# An antibody Fv against the flagellar protein FlgN

The target is FlgN from Bacillales, a chaperone that assists the export of flagellar proteins. The sequence used here may cover only one domain.

Target sequence: MDKILQNLSNLTRMHKSLLELMTAKTEHLIHDNIDELDAIIKKEQKHIAAIEQLEQQRQRMVTDYLKANGFAHSAAPTVEELLVAANEQERNEITQFRAQLLQTIEDIKIVNKQNQKLVYQSLQLVNMTLDLLQPTPPVNQTMNYSSKEVRQPTNMASKTYEV

Starting Fv sequence: VH: EVQLQESGPGLAKPSQTLSLTCSVTGSSITSEYWNWIRKFPGNKLEYMGYISKKGSTYYNPSLKSQISITRDTSKNHYYLQLNSVTTEDTATYYCARVDESNDLLDVWGTGTTVTVSS VL: DIVLTQSPASLPVSLGQRATISCRASKSYSGFSIPEMHWYQQKPGQPPKPLIYLNLMLHSGVPARFSGSGSGTDFTLNIHPVEEEDAATYYCQHDYSDLRTFGGGTKLEIK

In silico complex, binder last:
Amino acid sequence: MDKILQNLSNLTRMHKSLLELMTAKTEHLIHDNIDELDAIIKKEQKHIAAIEQLEQQRQRMVTDYLKANGFAHSAAPTVEELLVAANEQERNEITQFRAQLLQTIEDIKIVNKQNQKLVYQSLQLVNMTLDLLQPTPPVNQTMNYSSKEVRQPTNMASKTYEV
Amino acid sequence: EVQLQESGPGLAKPSQTLSLTCSVTGSSITSEYWNWIRKFPGNKLEYMGYISKKGSTYYNPSLKSQISITRDTSKNHYYLQLNSVTTEDTATYYCARVDESNDLLDVWGTGTTVTVSS
Amino acid sequence: DIVLTQSPASLPVSLGQRATISCRASKSYSGFSIPEMHWYQQKPGQPPKPLIYLNLMLHSGVPARFSGSGSGTDFTLNIHPVEEEDAATYYCQHDYSDLRTFGGGTKLEIK
């Protein structure tokens, strides 16, 4: 159980760090700081990869813990399935990390949507200028936090790049 | 199974140019970032710089006037050149790969020791 | 430029005990709660080996008795329980943009 709690702590810290990066990304999008934006995007990708590894580790640790203690589990056990196997102190700690994680993930989604809007607003200004000179259809392009629709192609040469 | 091996002169005299080679096997030198690091006799590590996938270089500002990193893609080698060396450049020199997914220097050569003395 | 100050320079520890190695940065370049702080292990006659990246992520094959923590300018590497094979020099390394900076090293010795 201690290893699972440490993993949840690490997940919470990594998500909080990702939120800070995405908040800083907003400032670089507003100010068109291209070099700083590139650096932030690279750090963001590293954090997303680290989160994916921590989540895979959590799933393995929880699966192994539930099997070793004779509890029923799904193929990808949830925090709620883990809570069934936990004592009262462990349940309280897990519940606190879960609440912090869920709140941080919601904040990440909000900032990610804001950052996507800033990119889209820049494209809309270009299209409005083009419509004044020569009308064209609006560009319908979006980016989101969990999207496979926007992939970084060059990083596939080094193992696993997942968003 | 990427492997790196440094080679160099072992000894150099002050004011000479130090030239080192890193032989790379198991990966193409055009597919990764390749680094030089040195370790001084007091066990202090100093990052020296890299050559990128496209052949662009970065140098530690403290070394910028002395250092050159180049490569030969046909031999799958990359090189360190350090001009106007002094006894303070006595060190064990390492080449290393960086894993771009986590920025770790994950594969290192065994190191080659260079002594600069008159 | 950032300076990384490791302490202690030499750390004698008994088998089975906890070893705590400190790395202090002279400033924080990013202001983020998890800066790009990495840790390396170097045994005599060997090159450095990766241990921890992003302050807390274990590199593949690193045992769970290693852990990293800290934020801002103060970072720690913990080894618990210490085993005979852990006798080595440990380096912290900060990554900012293209510049990598190493700490001065901490030699862990088994009493």

The site is a helical surface with two sides. One runs from Asn10 through Arg13, Met14, Ser17 and Glu20 to Ala24, and the other from Ile40 through Lys43 and Lys46 to Gln53 and Leu54. The starting Fv meets it with CDR-L1, CDR-L2, a light-chain framework tyrosine and an aspartate in CDR-H3.

All structures and effects on binding below are predictions, presumably reasonable ones, and none has been measured. Binder residues carry H: or L: for the heavy or light chain and are numbered sequentially along each, while target residues have no prefix. Each trial is built on and compared with the template, the best design up to that point.

## CDR-H3 and the region around CDR-L2

Trial 1 combines H:D103S with L:Y53L and is strongly disfavored by the calculation. In the template, H:Asp103 lies against Lys46 and forms a salt bridge with it, while L:Tyr53 hydrogen bonds to Gln53. Serine lacks the charge and leucine the hydroxyl, and the variant has no reliable placement on the target. Either loss could be responsible.

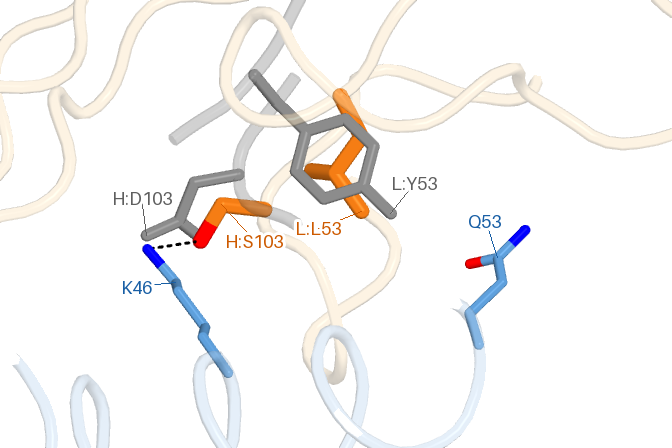
H:D103S and L:Y53L beside Lys46 and Gln53, with old side chains in gray, new ones in orange and target residues in blue. In every panel, a dashed line is a polar contact in that particular model; the description keeps to bonds found in a majority of the models.

Trial 2, H:D99N with L:L56S, comes out far behind in the prediction. H:Asp99 has no persistent contact with FlgN, whereas L:Leu56 rests on Asn10, Arg13 and Met14. Serine offers much less nonpolar surface there, which may be why the complex becomes uncertain, although an effect of H:D99N on loop shape is also possible.

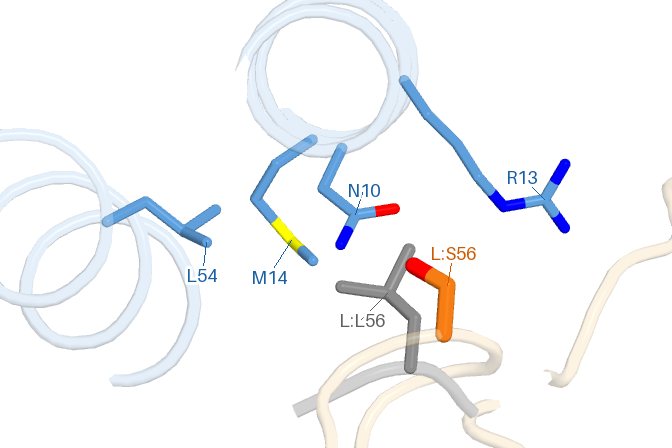
L:L56S with Asn10, Arg13, Met14 and Leu54.

Trial 3 makes H:D99E, H:S101A and L:Y53V, and is much inferior by the score. Of the original heavy-chain residues, H:Asp99 stays off the target and H:Ser101 only grazes Lys46. Valine cannot reproduce the hydrogen bond from L:Tyr53 to Gln53, and again no dependable binding mode emerges. The tyrosine is a suspect shared with trial 1, but H:Asp99 is equally one shared with trial 2.

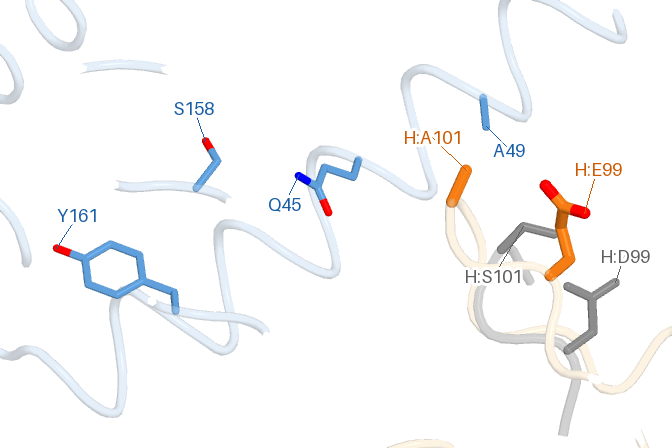
H:S101A and H:D99E with Gln45, Ala49, Ser158 and Tyr161.

## CDR-L1 and the lysine patch

Trial 4 pairs L:S33G with L:E36D and is favored by the calculation. Glycine gives up the serine's side-chain hydrogen bond to Glu20 but keeps the backbone one. L:Glu36 lay against Lys43 and formed a salt bridge with Lys46, whereas the shorter aspartate pairs its charge with both lysines.

The Fv shifts on the target, so that L:Phe32 leaves Leu21, and L:Phe32 and L:Ile34 gain backbone hydrogen bonds to Lys43. A flexible glycine and a shorter acid plausibly let the loop settle around that lysine, though their contributions cannot be separated. Both substitutions enter the template.

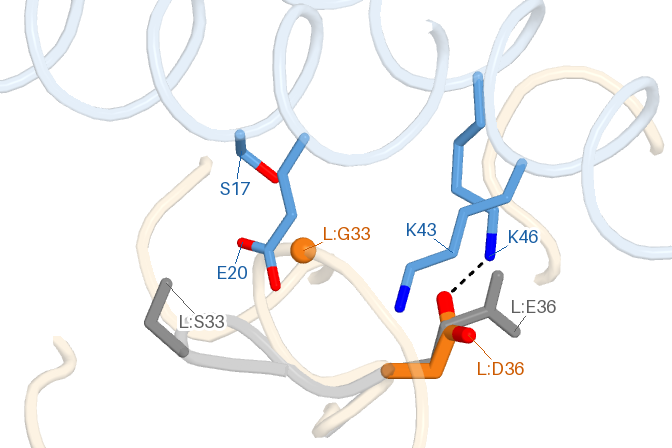
L:S33G and L:E36D with Ser17, Glu20, Lys43 and Lys46, the old binder superimposed on the new pose.

With L:I34L, L:D36Q and L:L58W, trial 5 falls far behind in the prediction. In the template, L:Ile34 sits on Met14 and Ser17, with backbone hydrogen bonds to Ser17 and Lys43, while L:Leu58 merely brushes Gln53. The variant cannot be placed with confidence. Neutralizing the aspartate that serves Lys43 and Lys46 is a likely cause, but the differently branched leucine and the bulky tryptophan may contribute.

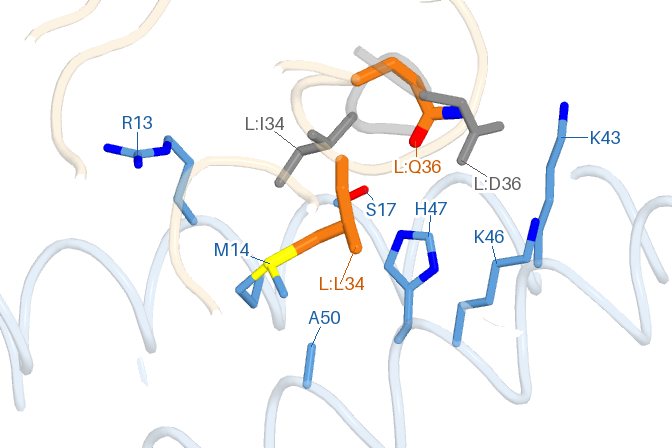
L:I34L and L:D36Q with Arg13, Met14, Ser17, Lys43, Lys46, His47 and Ala50.

## The loops along both sides of the site

Trial 6 introduces H:V98D and H:N102T and is inferior by the score. Neither residue at H:98 holds a contact with the target, and threonine at H:102 skims Lys46 as asparagine did. The contacts do not explain the decline. A charge at the base of CDR-H3 might disturb the Fv itself.

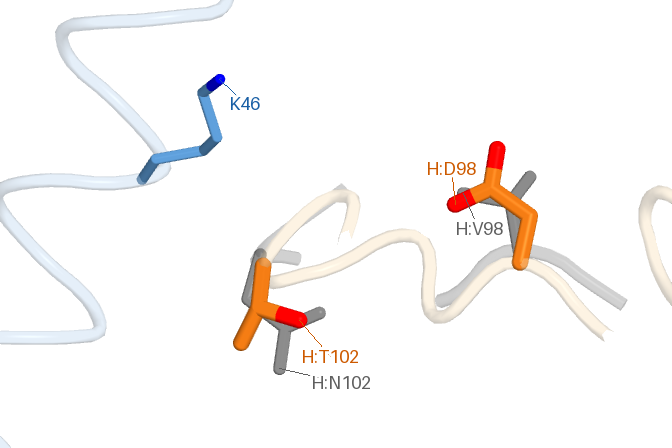
H:N102T and H:V98D, with Lys46 drawn.

Trial 7 brings together H:S101T, H:N102S and L:F32Y, and comes out about level in the prediction. The heavy-chain positions stay marginal near Lys46, with the threonine also just reaching Ala49. Like the phenylalanine, L:Tyr32 contacts Glu20 and Ala24 and makes a backbone hydrogen bond to Lys43. It also covers Leu21 and Ile40 and hydrogen bonds to His28. These additions bring no net gain in this combination, and the template stands.

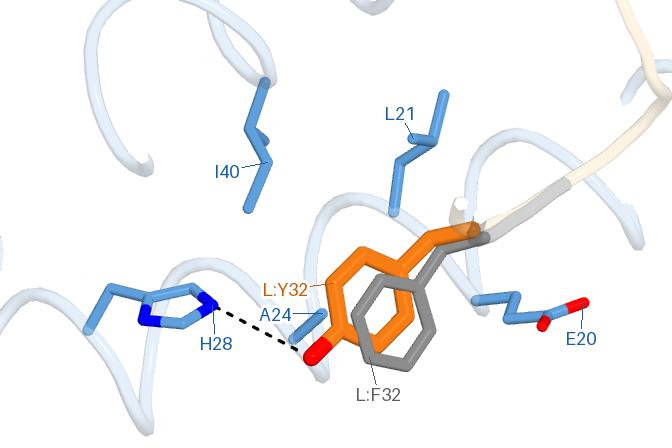
L:F32Y among Glu20, Leu21, Ala24, His28 and Ile40.

The calculation heavily disfavors trial 8, H:D103G with L:M57Y, and gives it no trustworthy pose. In the template, H:Asp103 forms salt bridges with Lys42 and Lys46, which glycine cannot do. L:Met57 fits among Met14, Ala50, Gln53 and Leu54, a largely nonpolar patch that may accept a flexible chain more readily than a rigid ring. Either substitution could account for the result.

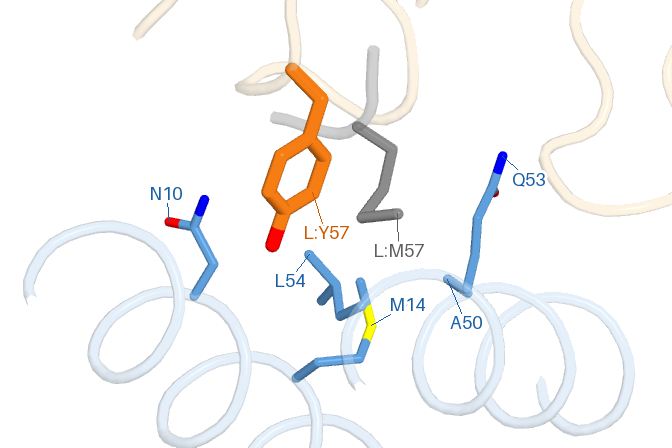
L:M57Y with Asn10, Met14, Ala50, Gln53 and Leu54.

Trial 9 combines L:F32Y, L:N55M and L:D95E, and comes out far ahead in the prediction. The tyrosine lies on Ala24 and Ile40 instead of Glu20 and Ala24, hydrogen bonds to His28 and retains the backbone bond to Lys43. Where L:Asn55 scarcely reached Arg13, methionine packs against it. L:Ile34 now contacts that arginine too, and the backbone of framework L:Gly70 hydrogen bonds to it. Position L:95 stays clear of the target with either acid.

Since L:F32Y brought no net gain in trial 7, the fuller enclosure of Arg13 is an attractive explanation, but no substitution is isolated. All three are carried into the template.

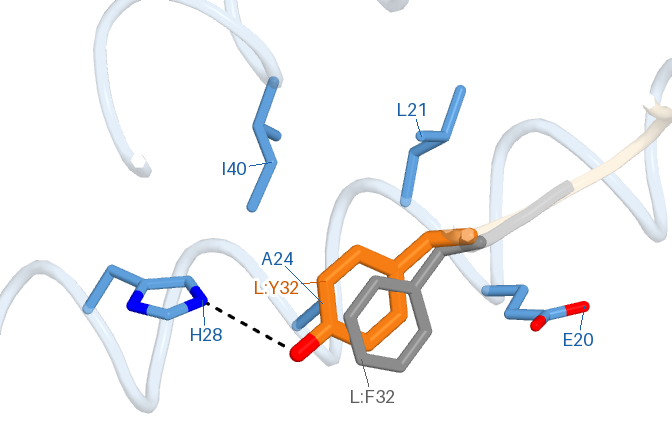
L:F32Y with Glu20, Leu21, Ala24, His28 and Ile40.

## Charges at the rim

Trial 10 tests H:E100R, H:S101D and L:L58F, and is disfavored by the calculation. The arginine loses the glutamate's faint contact with Lys42, and the aspartate only skirts Gln45, Lys46 and Ala49. L:Phe58 makes a backbone hydrogen bond to Gln53, which the leucine only brushed.

Contacts grow around the lysines, including a salt bridge from L:Glu95 to Lys46. However, L:Ile34 and L:Leu56 come off Arg13, and L:Leu54 comes off Met14. The extra lysine contacts apparently do not repay that lost packing.

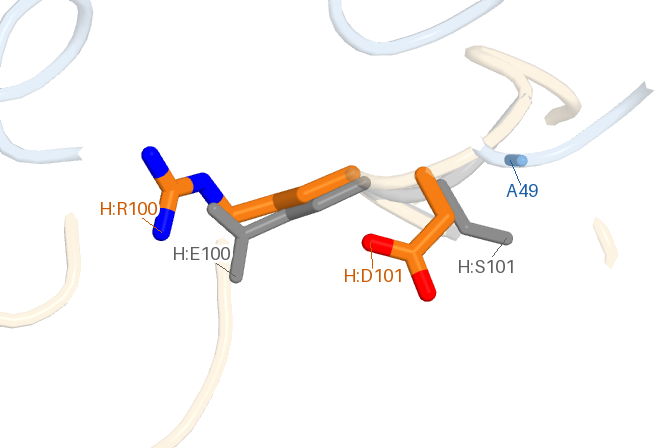
H:S101D and H:E100R with Ala49, the old binder superimposed on the new pose.

Trial 11, H:S101T with L:M55E, is comparable to the template by the score and is not carried forward. Threonine grazes Lys46 as serine does. Glutamate replaces the methionine's packing against Arg13 with a salt bridge. Arginine has both a nonpolar stem and a charged tip, and engaging either seems to serve about equally here.

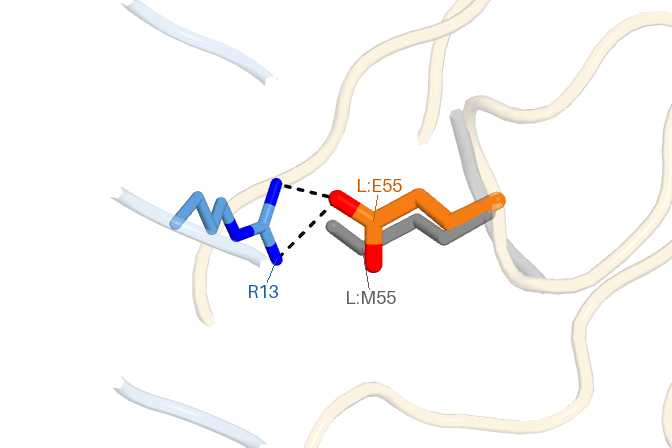
L:M55E next to Arg13.

The calculation is about neutral on trial 12, H:N102T with L:S97K, so the template is retained. Position H:102 remains at the fringe of Lys46. Unlike the serine, which has no lasting target contact, L:Lys97 forms a salt bridge with the target's Glu36. Meanwhile H:Asp103 loses its salt bridge to Lys46, and the changes may cancel. The apparent tolerance of H:N102T points tentatively to H:V98D as the problem in trial 6.

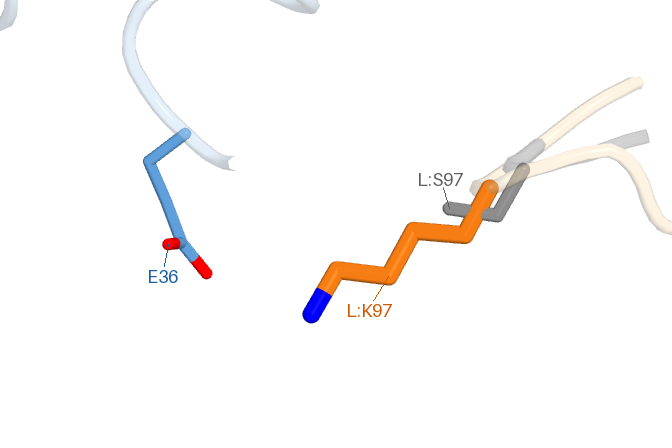
L:S97K with the target's Glu36.

## CDR-L1 from Arg13 to His28

Trial 13 pairs L:G33E with L:L54F and comes out behind in the prediction. The glutamate keeps the backbone bond to Glu20, lies along Arg13, Lys16 and Ser17, and forms a salt bridge with Arg13. It also brings its negative charge close to Glu20. Phenylalanine at L:54 preserves the leucine's contacts with Met14 and Lys46 but not His47.

L:Tyr32 gains contact with Glu20 and loses His28 and Ile40, while L:Tyr29 loses a hydrogen bond to Lys43. Repulsion and a disturbed loop probably outweigh the new ion pair.

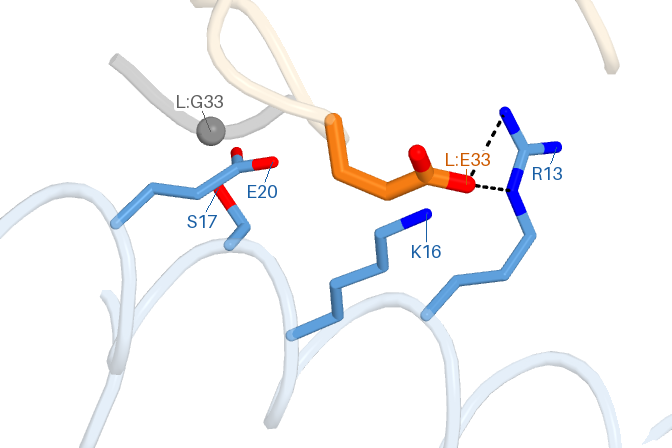
L:G33E with Arg13, Lys16, Ser17 and Glu20, the old binder superimposed on the new pose.

Trial 14, comprising L:Y32L, L:G33N and L:P35W, is inferior by the score. Leucine only glances off Glu20, Leu21 and Lys43, giving up the tyrosine's packing and hydrogen bonds. L:Asn33 adds a backbone bond to Arg13 alongside that to Glu20, and tryptophan loses the proline's light touch on Lys43.

L:Tyr29 and L:Ile34 no longer hydrogen bond to Lys43, and L:Ile34 also loses its bond to Ser17. Glycine and proline both shape a backbone, so replacing them may undo the conformation these bonds need.

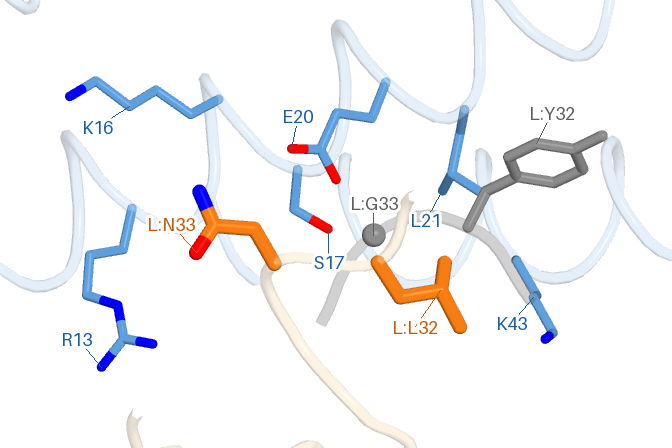
L:Y32L and L:G33N with Arg13, Lys16, Ser17, Glu20, Leu21 and Lys43, the old binder superimposed on the new pose.

Trial 15 makes H:D103Y, L:Y32D and L:P35N, and is strongly disfavored by the calculation. H:Tyr103 rests against Lys42 and Lys46 and hydrogen bonds to Gln45, but cannot replace the aspartate's charge. L:Asp32 abandons the site at Ala24, His28 and Ile40 for a slight contact with Arg13, and L:Asn35 stays off the target.

The Fv shifts, breaking the hydrogen bonds from L:Gly33 to Glu20 and from L:Tyr29 and L:Ile34 to Lys43. Losing the ion pairs and the aromatic contact together likely explains the large decline.

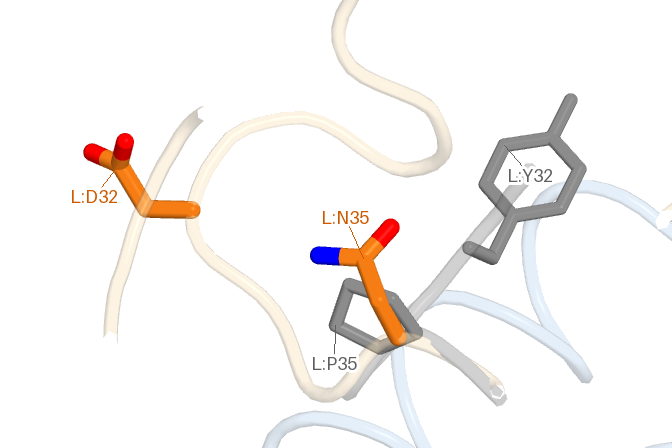
L:Y32D and L:P35N, the old binder superimposed on the new pose, with no target residue close enough to draw.

Trial 16 combines L:G33Y, L:I34H and L:D36E, and ends up far behind in the prediction. L:Tyr33 loses the backbone bond to Glu20 and only brushes Ala24, His28 and Ile40. Histidine trades the isoleucine's packing and backbone bonds for weak contact with Ser17 and Glu20. L:Glu36 hardly reaches Lys43 and Lys46.

In the shifted pose, L:Tyr29 and L:Tyr32 release Lys43, and L:Tyr32 also leaves Ile40. Glutamate at L:36 did form a salt bridge in the starting design, so the bulky rings displacing the loop are a more plausible cause than its length alone.

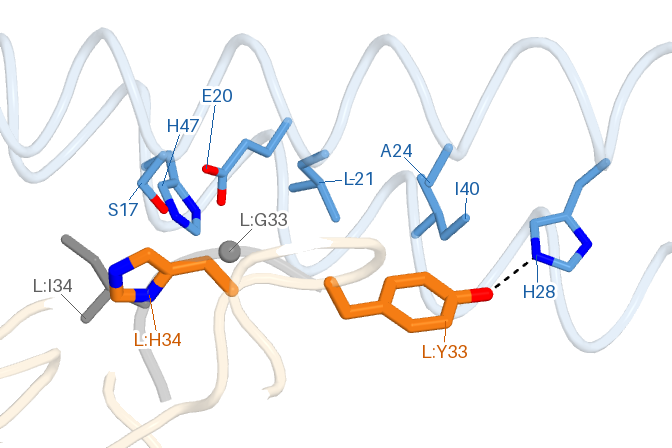
L:I34H and L:G33Y with Ser17, Glu20, Leu21, Ala24, His28, Ile40 and His47.

## The interface as a whole

The best design is that of trial 9, carrying L:F32Y, L:S33G, L:E36D, L:N55M and L:D95E with an unchanged heavy chain. It is far superior to the start by the score, and its interface is predicted with confidence.

Final Fv sequence: VH: EVQLQESGPGLAKPSQTLSLTCSVTGSSITSEYWNWIRKFPGNKLEYMGYISKKGSTYYNPSLKSQISITRDTSKNHYYLQLNSVTTEDTATYYCARVDESNDLLDVWGTGTTVTVSS VL: DIVLTQSPASLPVSLGQRATISCRASKSYSGYGIPDMHWYQQKPGQPPKPLIYLMLMLHSGVPARFSGSGSGTDFTLNIHPVEEEDAATYYCQHEYSDLRTFGGGTKLEIK

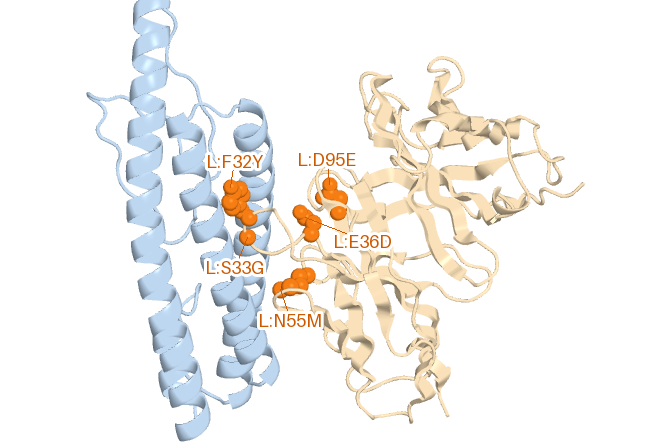
The whole final complex, with FlgN in pale blue, the Fv in pale orange and side chains that differ from the start as orange spheres.

Every trial changes several residues, so preferences at single positions remain inferences. The predictions favor acids facing the lysine patch, with H:Asp103 at Lys42 and Lys46 and L:Asp36 at Lys43 and Lys46. They also favor a CDR-L1 whose backbone can hydrogen bond to Ser17, Glu20 and Lys43. That loop does best with an aromatic residue at L:32, where tyrosine reaches Ala24, His28 and Ile40, followed by glycine at L:33, isoleucine at L:34 and proline at L:35.

In CDR-L2, the predictions favor aliphatic side chains at L:54, L:56 and L:57 around Met14, with methionine or glutamate at L:55 to meet Arg13. The hydrogen bond from L:Tyr53 to Gln53 appears worth keeping, while H:101 and H:102 seem to tolerate small polar residues.

The changes to avoid, on these predictions, are neutralizing the acids at H:103 and L:36, crowding CDR-L1 or placing an acid beside Glu20, and giving up packing on Arg13 and Met14. An added salt bridge is not expected to improve binding when it costs contacts already in place.